The binder covers a largely helical surface of a protein kinase domain-containing protein from Fagales, where exposed hydrophobic side chains are bordered by charged ones. The starting design, an 84-residue minibinder, lays its first helix along this surface, with its third strand and second helix alongside. All structures and effects on binding described here are computational predictions, and none has been measured in a laboratory.

Target sequence: MGTIGYIAPEYGSEGRVSTKGDIYSYGMILLEMITRKKPTDEIFVGELGMRQWIASLRDRMEVVDDGLLRIEDGRDVTALQTILSSILELGLRCSEELPNGRLDIKDVVAKVNKIKLTLLGNRNRGV

Starting binder sequence: DEEDDFGEAIKLLIDLIAELFEYANGDEVKVEPFIKGKPAEDDDDDDEKAYLEFTVYSSNGKERTFTLTSKAFIKLYKRLKKRQ

Predicted complex (target, then binder):
């Protein structure tokens, strides 16, 4: 029940966890981090789910948790928005409906590491 | 070797959460993951009640909480902790 939104769609057919199912779960966590909404959030009713919600918006950044976009010092938020968009895109690429449409775990590791390094570089330079 | 890559993915996720929130808050943060609920009796069983929670603390006392309920990630996180 509480894990349904994190479990890959094909899992119910096989009854066991697969590598591509694990990537799906990883993707849903990335989306939760950005939106602060669980895939089981009560706003997701009927055919509306996390992915469909994100896809329904003209500007994808509208799903981002307000706490992540807050500018306390008047700092330029553009670099942060770029990072958040990259994480959001990665989460979507990991949670594709079909297993073969999802990234491999090696790609996930490489992409997360690249995002982390970019974020660290921005923090050090203030960009 | 995929299991090792998933272990790295978990470490990078924790780092990413910390770095992102440090950047957004402009302050140092600490991320504390811990397992809640009853873990499965063996590695192949369903962990229906278990979940992994990430709590983010900042120096000004703000916190954010994220819940990870993936059975695969709970298993991988337990393995990572044992190697510590």

Each step mutates the incumbent, meaning the best binder so far, and its mutations are carried forward only if the variant ranks higher. Residues belong to the binder unless marked as the target's.

Step 1 changes A to K at position 9, L to F at position 13 and E to D at position 19, and comes out far behind in the prediction. Originally, A9 and L13 lie against target Y26, and E19 forms a salt bridge with target R123. The variant cannot be placed reliably, so its contacts are unknown. Crowding around target Y26 is one possible cause.

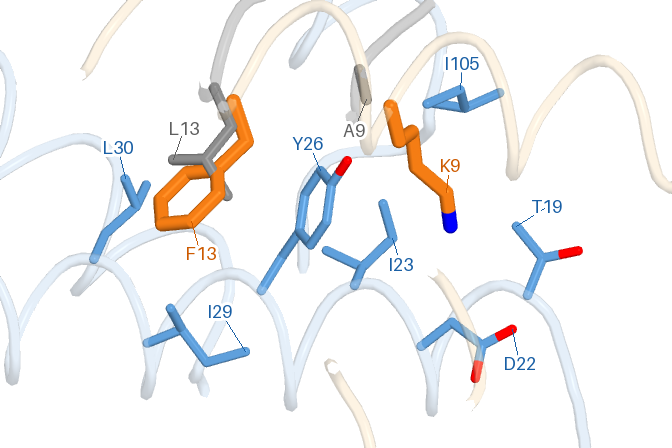
A to K at position 9 and L to F at position 13 near target Y26 and I29, with old side chains gray, new ones orange and target residues blue. Only one of the repeated predictions is pictured each time, with dashes for its possible hydrogen bonds; the discussion ignores those that don't recur across predictions.

Step 2, with D to E at position 5, E to S at position 22 and T to S at position 67, is predicted to be neutral. The longer E5 reaches target K106 as well as I105, S22 gives up a salt bridge to target R123, and position 67 stays marginal. That bridge appears dispensable, unless the new contact offsets its loss.

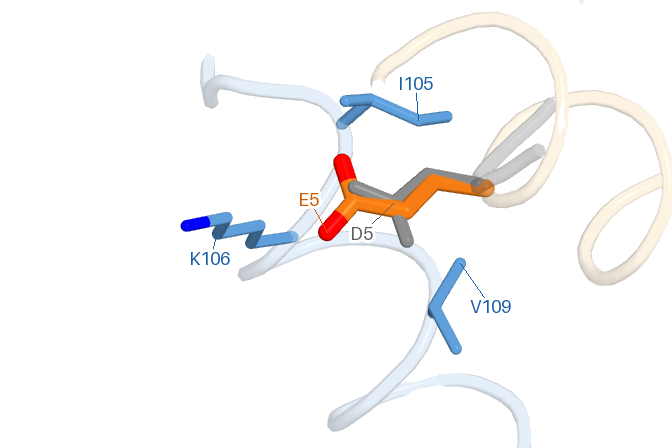
D to E at position 5, beside target I105, K106 and V109.

Step 3 combines I to M at position 17, Y to F at position 23 and A to I at position 24, leaving the ranking essentially unchanged. M17 still meets target M33, F23 loses target R123, and I24 adds target L80. These sites seem to tolerate some hydrophobic alternatives.

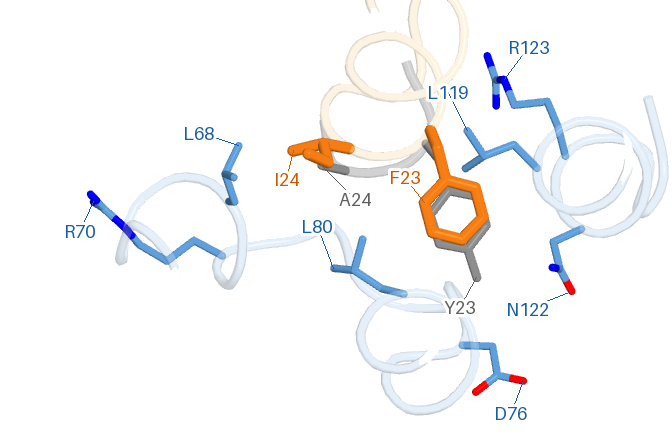
Y to F at position 23 and A to I at position 24, among target L68, L80 and L119.

Step 4 introduces D to Y at position 5, F to Y at position 6 and A to V at position 24. The predicted effect is positive, and this becomes the incumbent. Y5 extends from target I105 to K106 and V109, the hydroxyl of binder Y6 hydrogen-bonds to the backbone of target T19, and V24 adds target L80. Fuller coverage at both ends of the helix may outweigh the lost bond between E2 and target T19, although no mutation is tested alone.

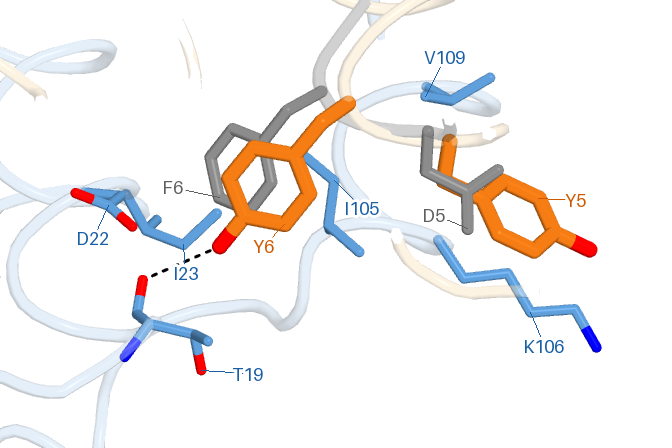
D to Y at position 5 and F to Y at position 6, near target T19, I105 and V109.

Step 5 makes R to W at position 64, T to S at position 67 and A to R at position 72; it ranks higher, and all three are kept. W64 replaces a positive charge beside target R36 with an aromatic ring, at the cost of a salt bridge to target D65. S67 gains a backbone hydrogen bond with target E32, and R72 pairs with target D22. Better charge matching plausibly contributes.

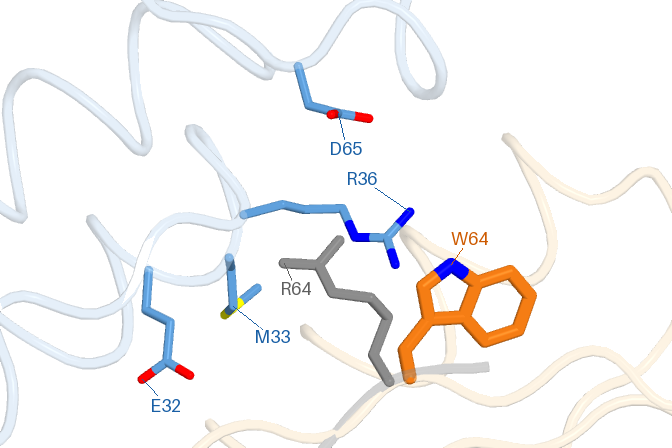
R to W at position 64, with target E32, R36 and D65.

Step 6 changes Y to L at position 6, S to N at position 67 and S to N at position 70, and is predicted to be deleterious. Leucine has no hydroxyl to offer target T19, and N67 loses the backbone bond with target E32. N70 preserves the hydrogen bond to target D22, making the other two mutations the likelier causes.

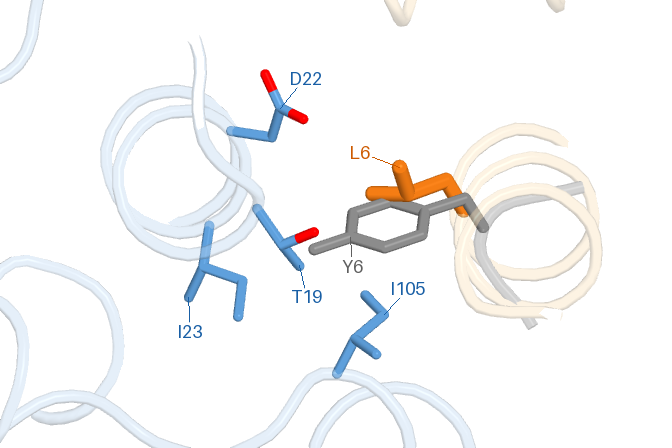
Y to L at position 6, near target T19, D22 and I105.

Step 7 brings D to E at position 15, K to E at position 62, T to H at position 69 and K to P at position 71. It comes out ahead in the prediction and takes over as incumbent. Where K62 made no lasting contact, E62 forms a salt bridge with target R36, and neighboring E63 gains a backbone bond to the same arginine. E15 retains the bridge to target K116, H69 retains the backbone bond with target S25, and P71 stays off the interface. The new charge pair is an attractive explanation, but its share cannot be separated.

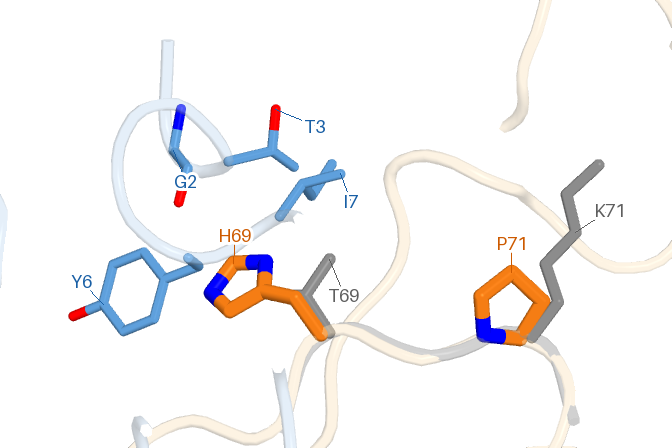
T to H at position 69 and K to P at position 71, shown with target T3 and Y6.

Step 8, comprising V to W at position 24, L to V at position 68 and F to E at position 73, ranks far lower. The binder shifts on the surface. W24 loses target R75 and L80, the shorter V68 no longer reaches target S25 and I29, and E73 leaves target Y26 while placing an acid near target D22. Both excess bulk and lost hydrophobic contact may be responsible.

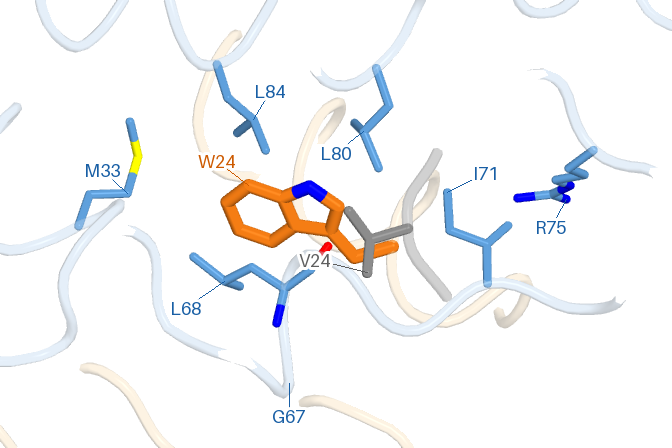
V to W at position 24, among target M33, L68 and L80.

In step 9, Y to E at position 5, N to K at position 60 and R to M at position 72 have no clear predicted effect. E5 lets go of target V109, K60 makes no stable contact, and M72 stays against target D22 without a salt bridge. Neither Y5 nor R72 therefore seems essential, though both remain in the incumbent.

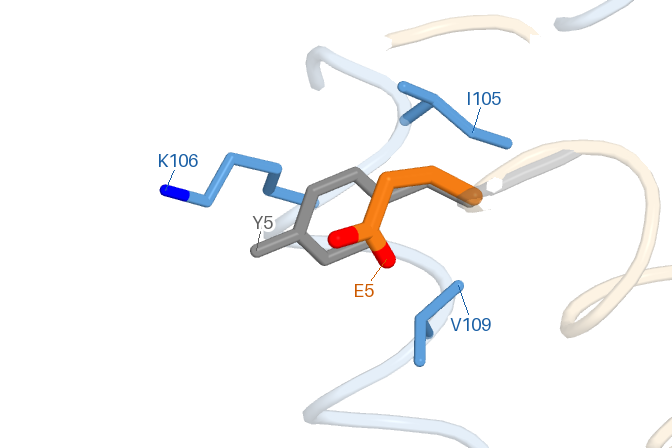
Y to E at position 5, beside target I105, K106 and V109.

Step 10 changes Y to F at position 6, L to Y at position 12, S to T at position 67 and L to P at position 68. The predicted effect is strongly negative. F6 loses the bond to target T19, Y12 loses target K116, T67 loses target E32, and P68 loses target S25. Proline lacks an amide hydrogen and suits strands poorly, so it may distort this edge of the interface.

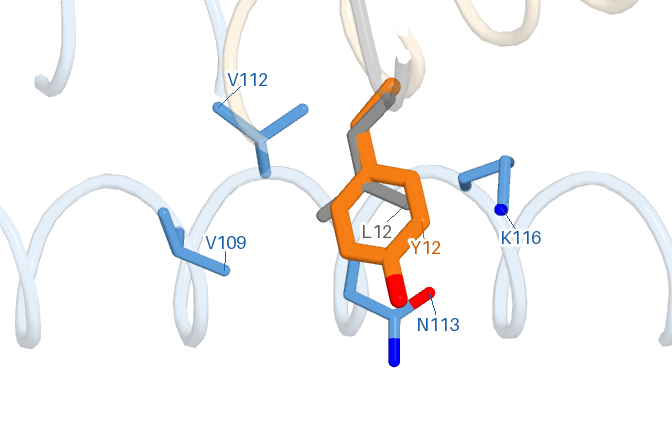
L to Y at position 12, with target V109, V112, N113 and K116.

Step 11 combines L to F at position 16, E to Q at position 62 and L to A at position 68, and falls far behind in the prediction. F16 touches more of the target, adding target M33, K116 and L119. However, Q62 forfeits the bridge to target R36, and A68 loses target S25. Either the ring crowds its site or its added contacts fail to make up for the strand's losses.

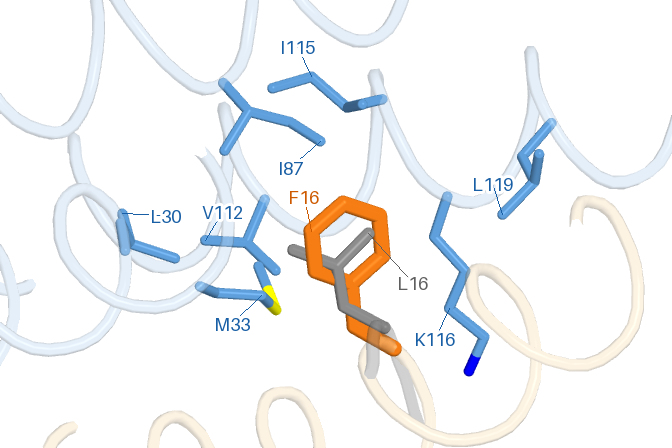
L to F at position 16, among target M33, I87, V112 and I115.

Step 12 makes L to Q at position 12, E to W at position 63 and W to L at position 64, and ranks lower. The polar Q12 withdraws from target V109 and K116, and W63 loses the backbone bond to target R36. L64 still touches that arginine but not target D65, G67 or L68, suggesting that tryptophan's broad ring is useful at position 64.

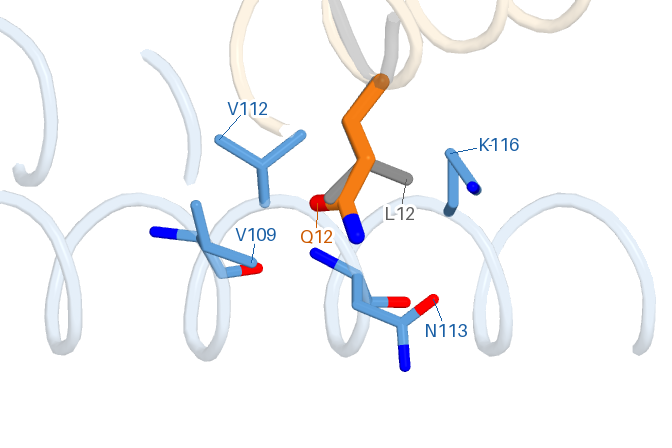
L to Q at position 12, facing target V109, V112 and N113.

Step 13, with A to L at position 9, L to I at position 13 and N to P at position 25, is predicted to be deleterious. L9 adds target I105, V108 and V109, I13 keeps leucine's partners, and P25 meets target R70. Elsewhere, L16 loses target V112 and binder Y6 trades its bond to target T19 for one to target D22. A larger residue at position 9 may wedge the helix out of place.

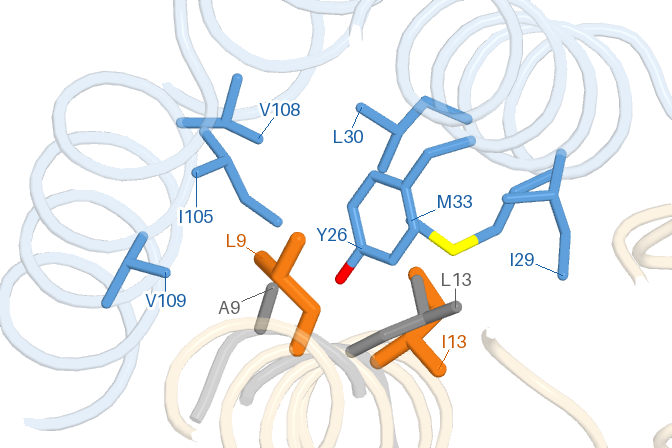
A to L at position 9 and L to I at position 13, near target Y26, I29 and V109.

Step 14 introduces A to V at position 9, Y to R at position 23, E to M at position 48 and K to F at position 49, and ranks far lower. V9 adds target I105 and V109, with the same rearrangement of binder Y6 and L16 as in step 13. R23 abandons target L80 and brings a like charge near target R75, M48 loses a hydrogen bond to target Y11, and F49 remains unengaged. Repulsion may compound crowding here.

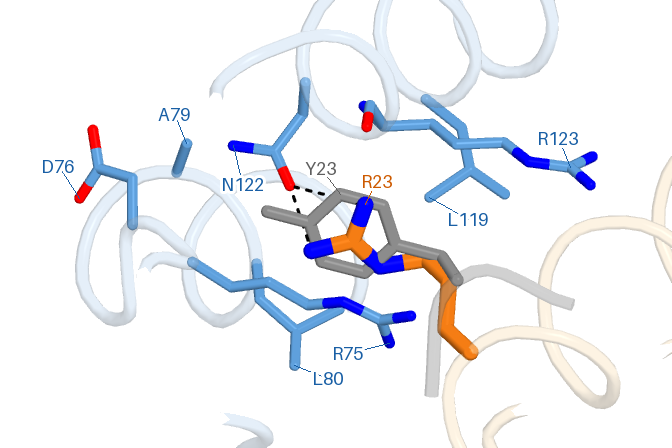
Y to R at position 23, with target R75, L80 and N122.

Step 15 changes I to M at position 17, F to Y at position 21, G to N at position 26 and N to K at position 60, and comes out level in the prediction. M17 adds target I29, and Y21 hydrogen-bonds to target R36 and the backbone of target M33. N26 and K60 have no persistent partners. Because E62 and E63 lose their bonds to target R36, gains and losses may cancel.

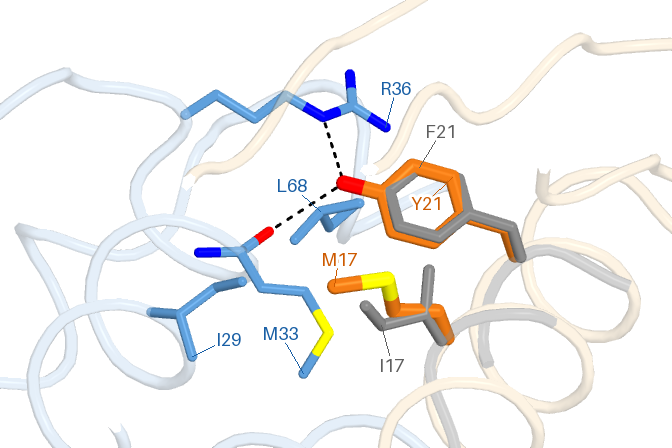
F to Y at position 21 and I to M at position 17, near target M33 and R36.

For step 16, L to F at position 13, E to F at position 48 and F to H at position 66, the predicted effect is negative. F13 adds target L30 and M33, while F48 rests against target Y11 instead of hydrogen-bonding to it. H66 bonds to target E32 but leaves target I29. This hydrophobic patch may disfavor the polar histidine, the extra bulk at position 13, or both.

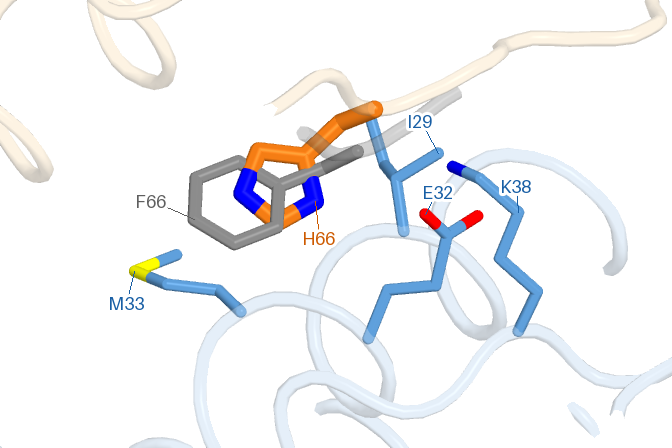
F to H at position 66, beside target I29, E32 and M33.

Step 17 combines E to H at position 8, I to R at position 17 and F to W at position 66, and is predicted to be strongly deleterious. H8 and W66 keep their predecessors' partners. R17 puts a positive charge against target M33 and close to target R36, while L20 and F21 both lose that methionine. The arginine is a plausible cause, although the larger W66 could also disturb the patch.

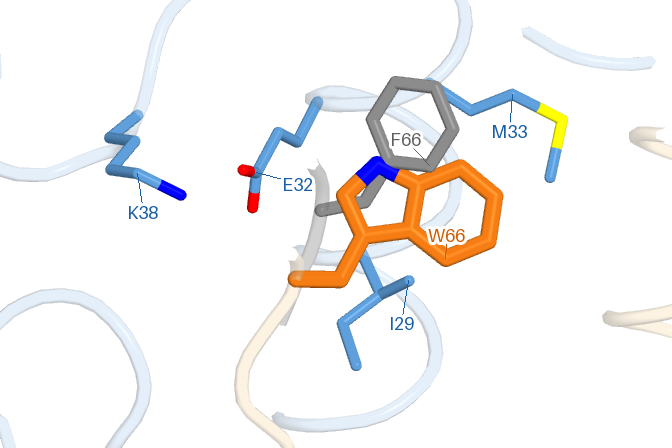
F to W at position 66, beside target I29, E32 and M33.

Step 18 makes Y to F at position 6, E to F at position 8 and G to A at position 26, and ranks about equal to the incumbent. F8 still touches target V109, and A26 only grazes the surface. F6 cannot hydrogen-bond to target T19, but E2 now does, so the ring at position 6 may matter more than its hydroxyl.

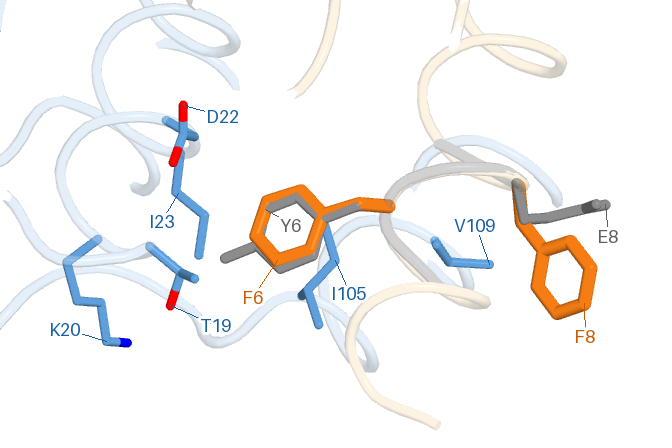
Y to F at position 6 and E to F at position 8, near target T19, I105 and V109.

Step 19 changes L to A at position 12, E to S at position 22, A to Q at position 50 and L to Q at position 76, and is predicted to be neutral. A12 retains only target V112, S22 largely releases target R123, and neither glutamine engages the target. Tolerance of alanine at position 12 suggests that the setbacks in steps 10 and 12 need not stem from losing that leucine.

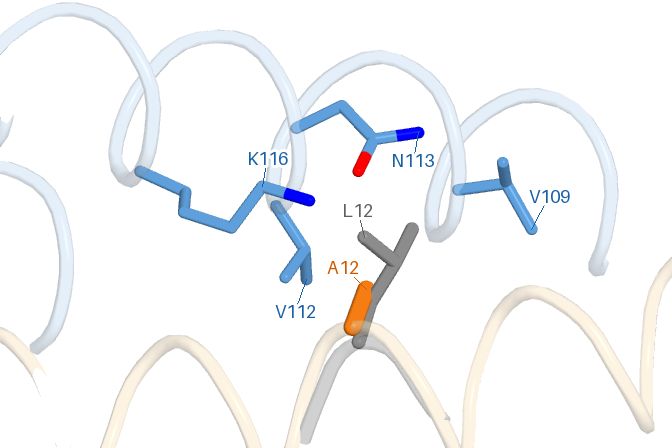
L to A at position 12, facing target V109, V112 and K116.

The best design overall is the incumbent from step 7, which carries the mutations of steps 4, 5 and 7 and ranks far higher than the start, with a confidently predicted interface.

Final binder sequence: DEEDYYGEAIKLLIELIAELFEYVNGDEVKVEPFIKGKPAEDDDDDDEKAYLEFTVYSSNGEEWTFSLHSPRFIKLYKRLKKRQ

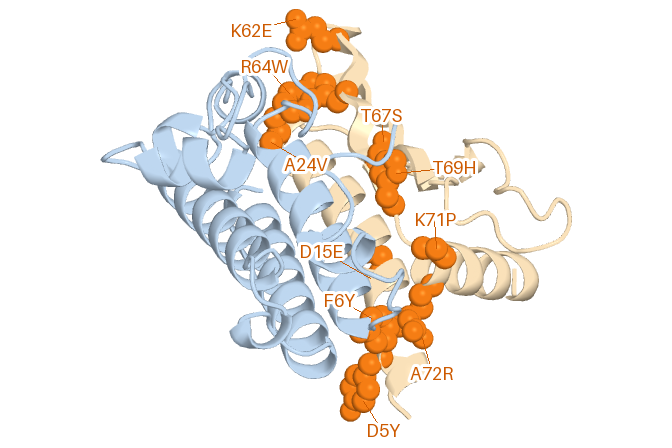
The final complex, with the target pale blue, the binder pale orange and side chains that differ from the start as orange spheres.

For this target, the predictions favor a helix with a closely fitted hydrophobic face: an aromatic ring at position 6, a small alanine at 9 against target Y26, leucines at 13, 16 and 20, a nonpolar residue at 17 against target M33, aromatics at 21 and 23, and a modest aliphatic group at 24. Beside it, they favor a strand with an acid at 62 and tryptophan at 64 around target R36, and F66 and L68 over target I29, followed by F73 against target Y26. Positions 5, 8, 12, 22 and 72 appear more permissive.

The predictions disfavor enlarging position 9, replacing L13 or F66, shortening binder L68 or making it proline, and placing positive charge near target R36 or R75. Extra contacts alone do not ensure a higher rank. Since every step changes several residues together, these preferences for individual positions remain inferences.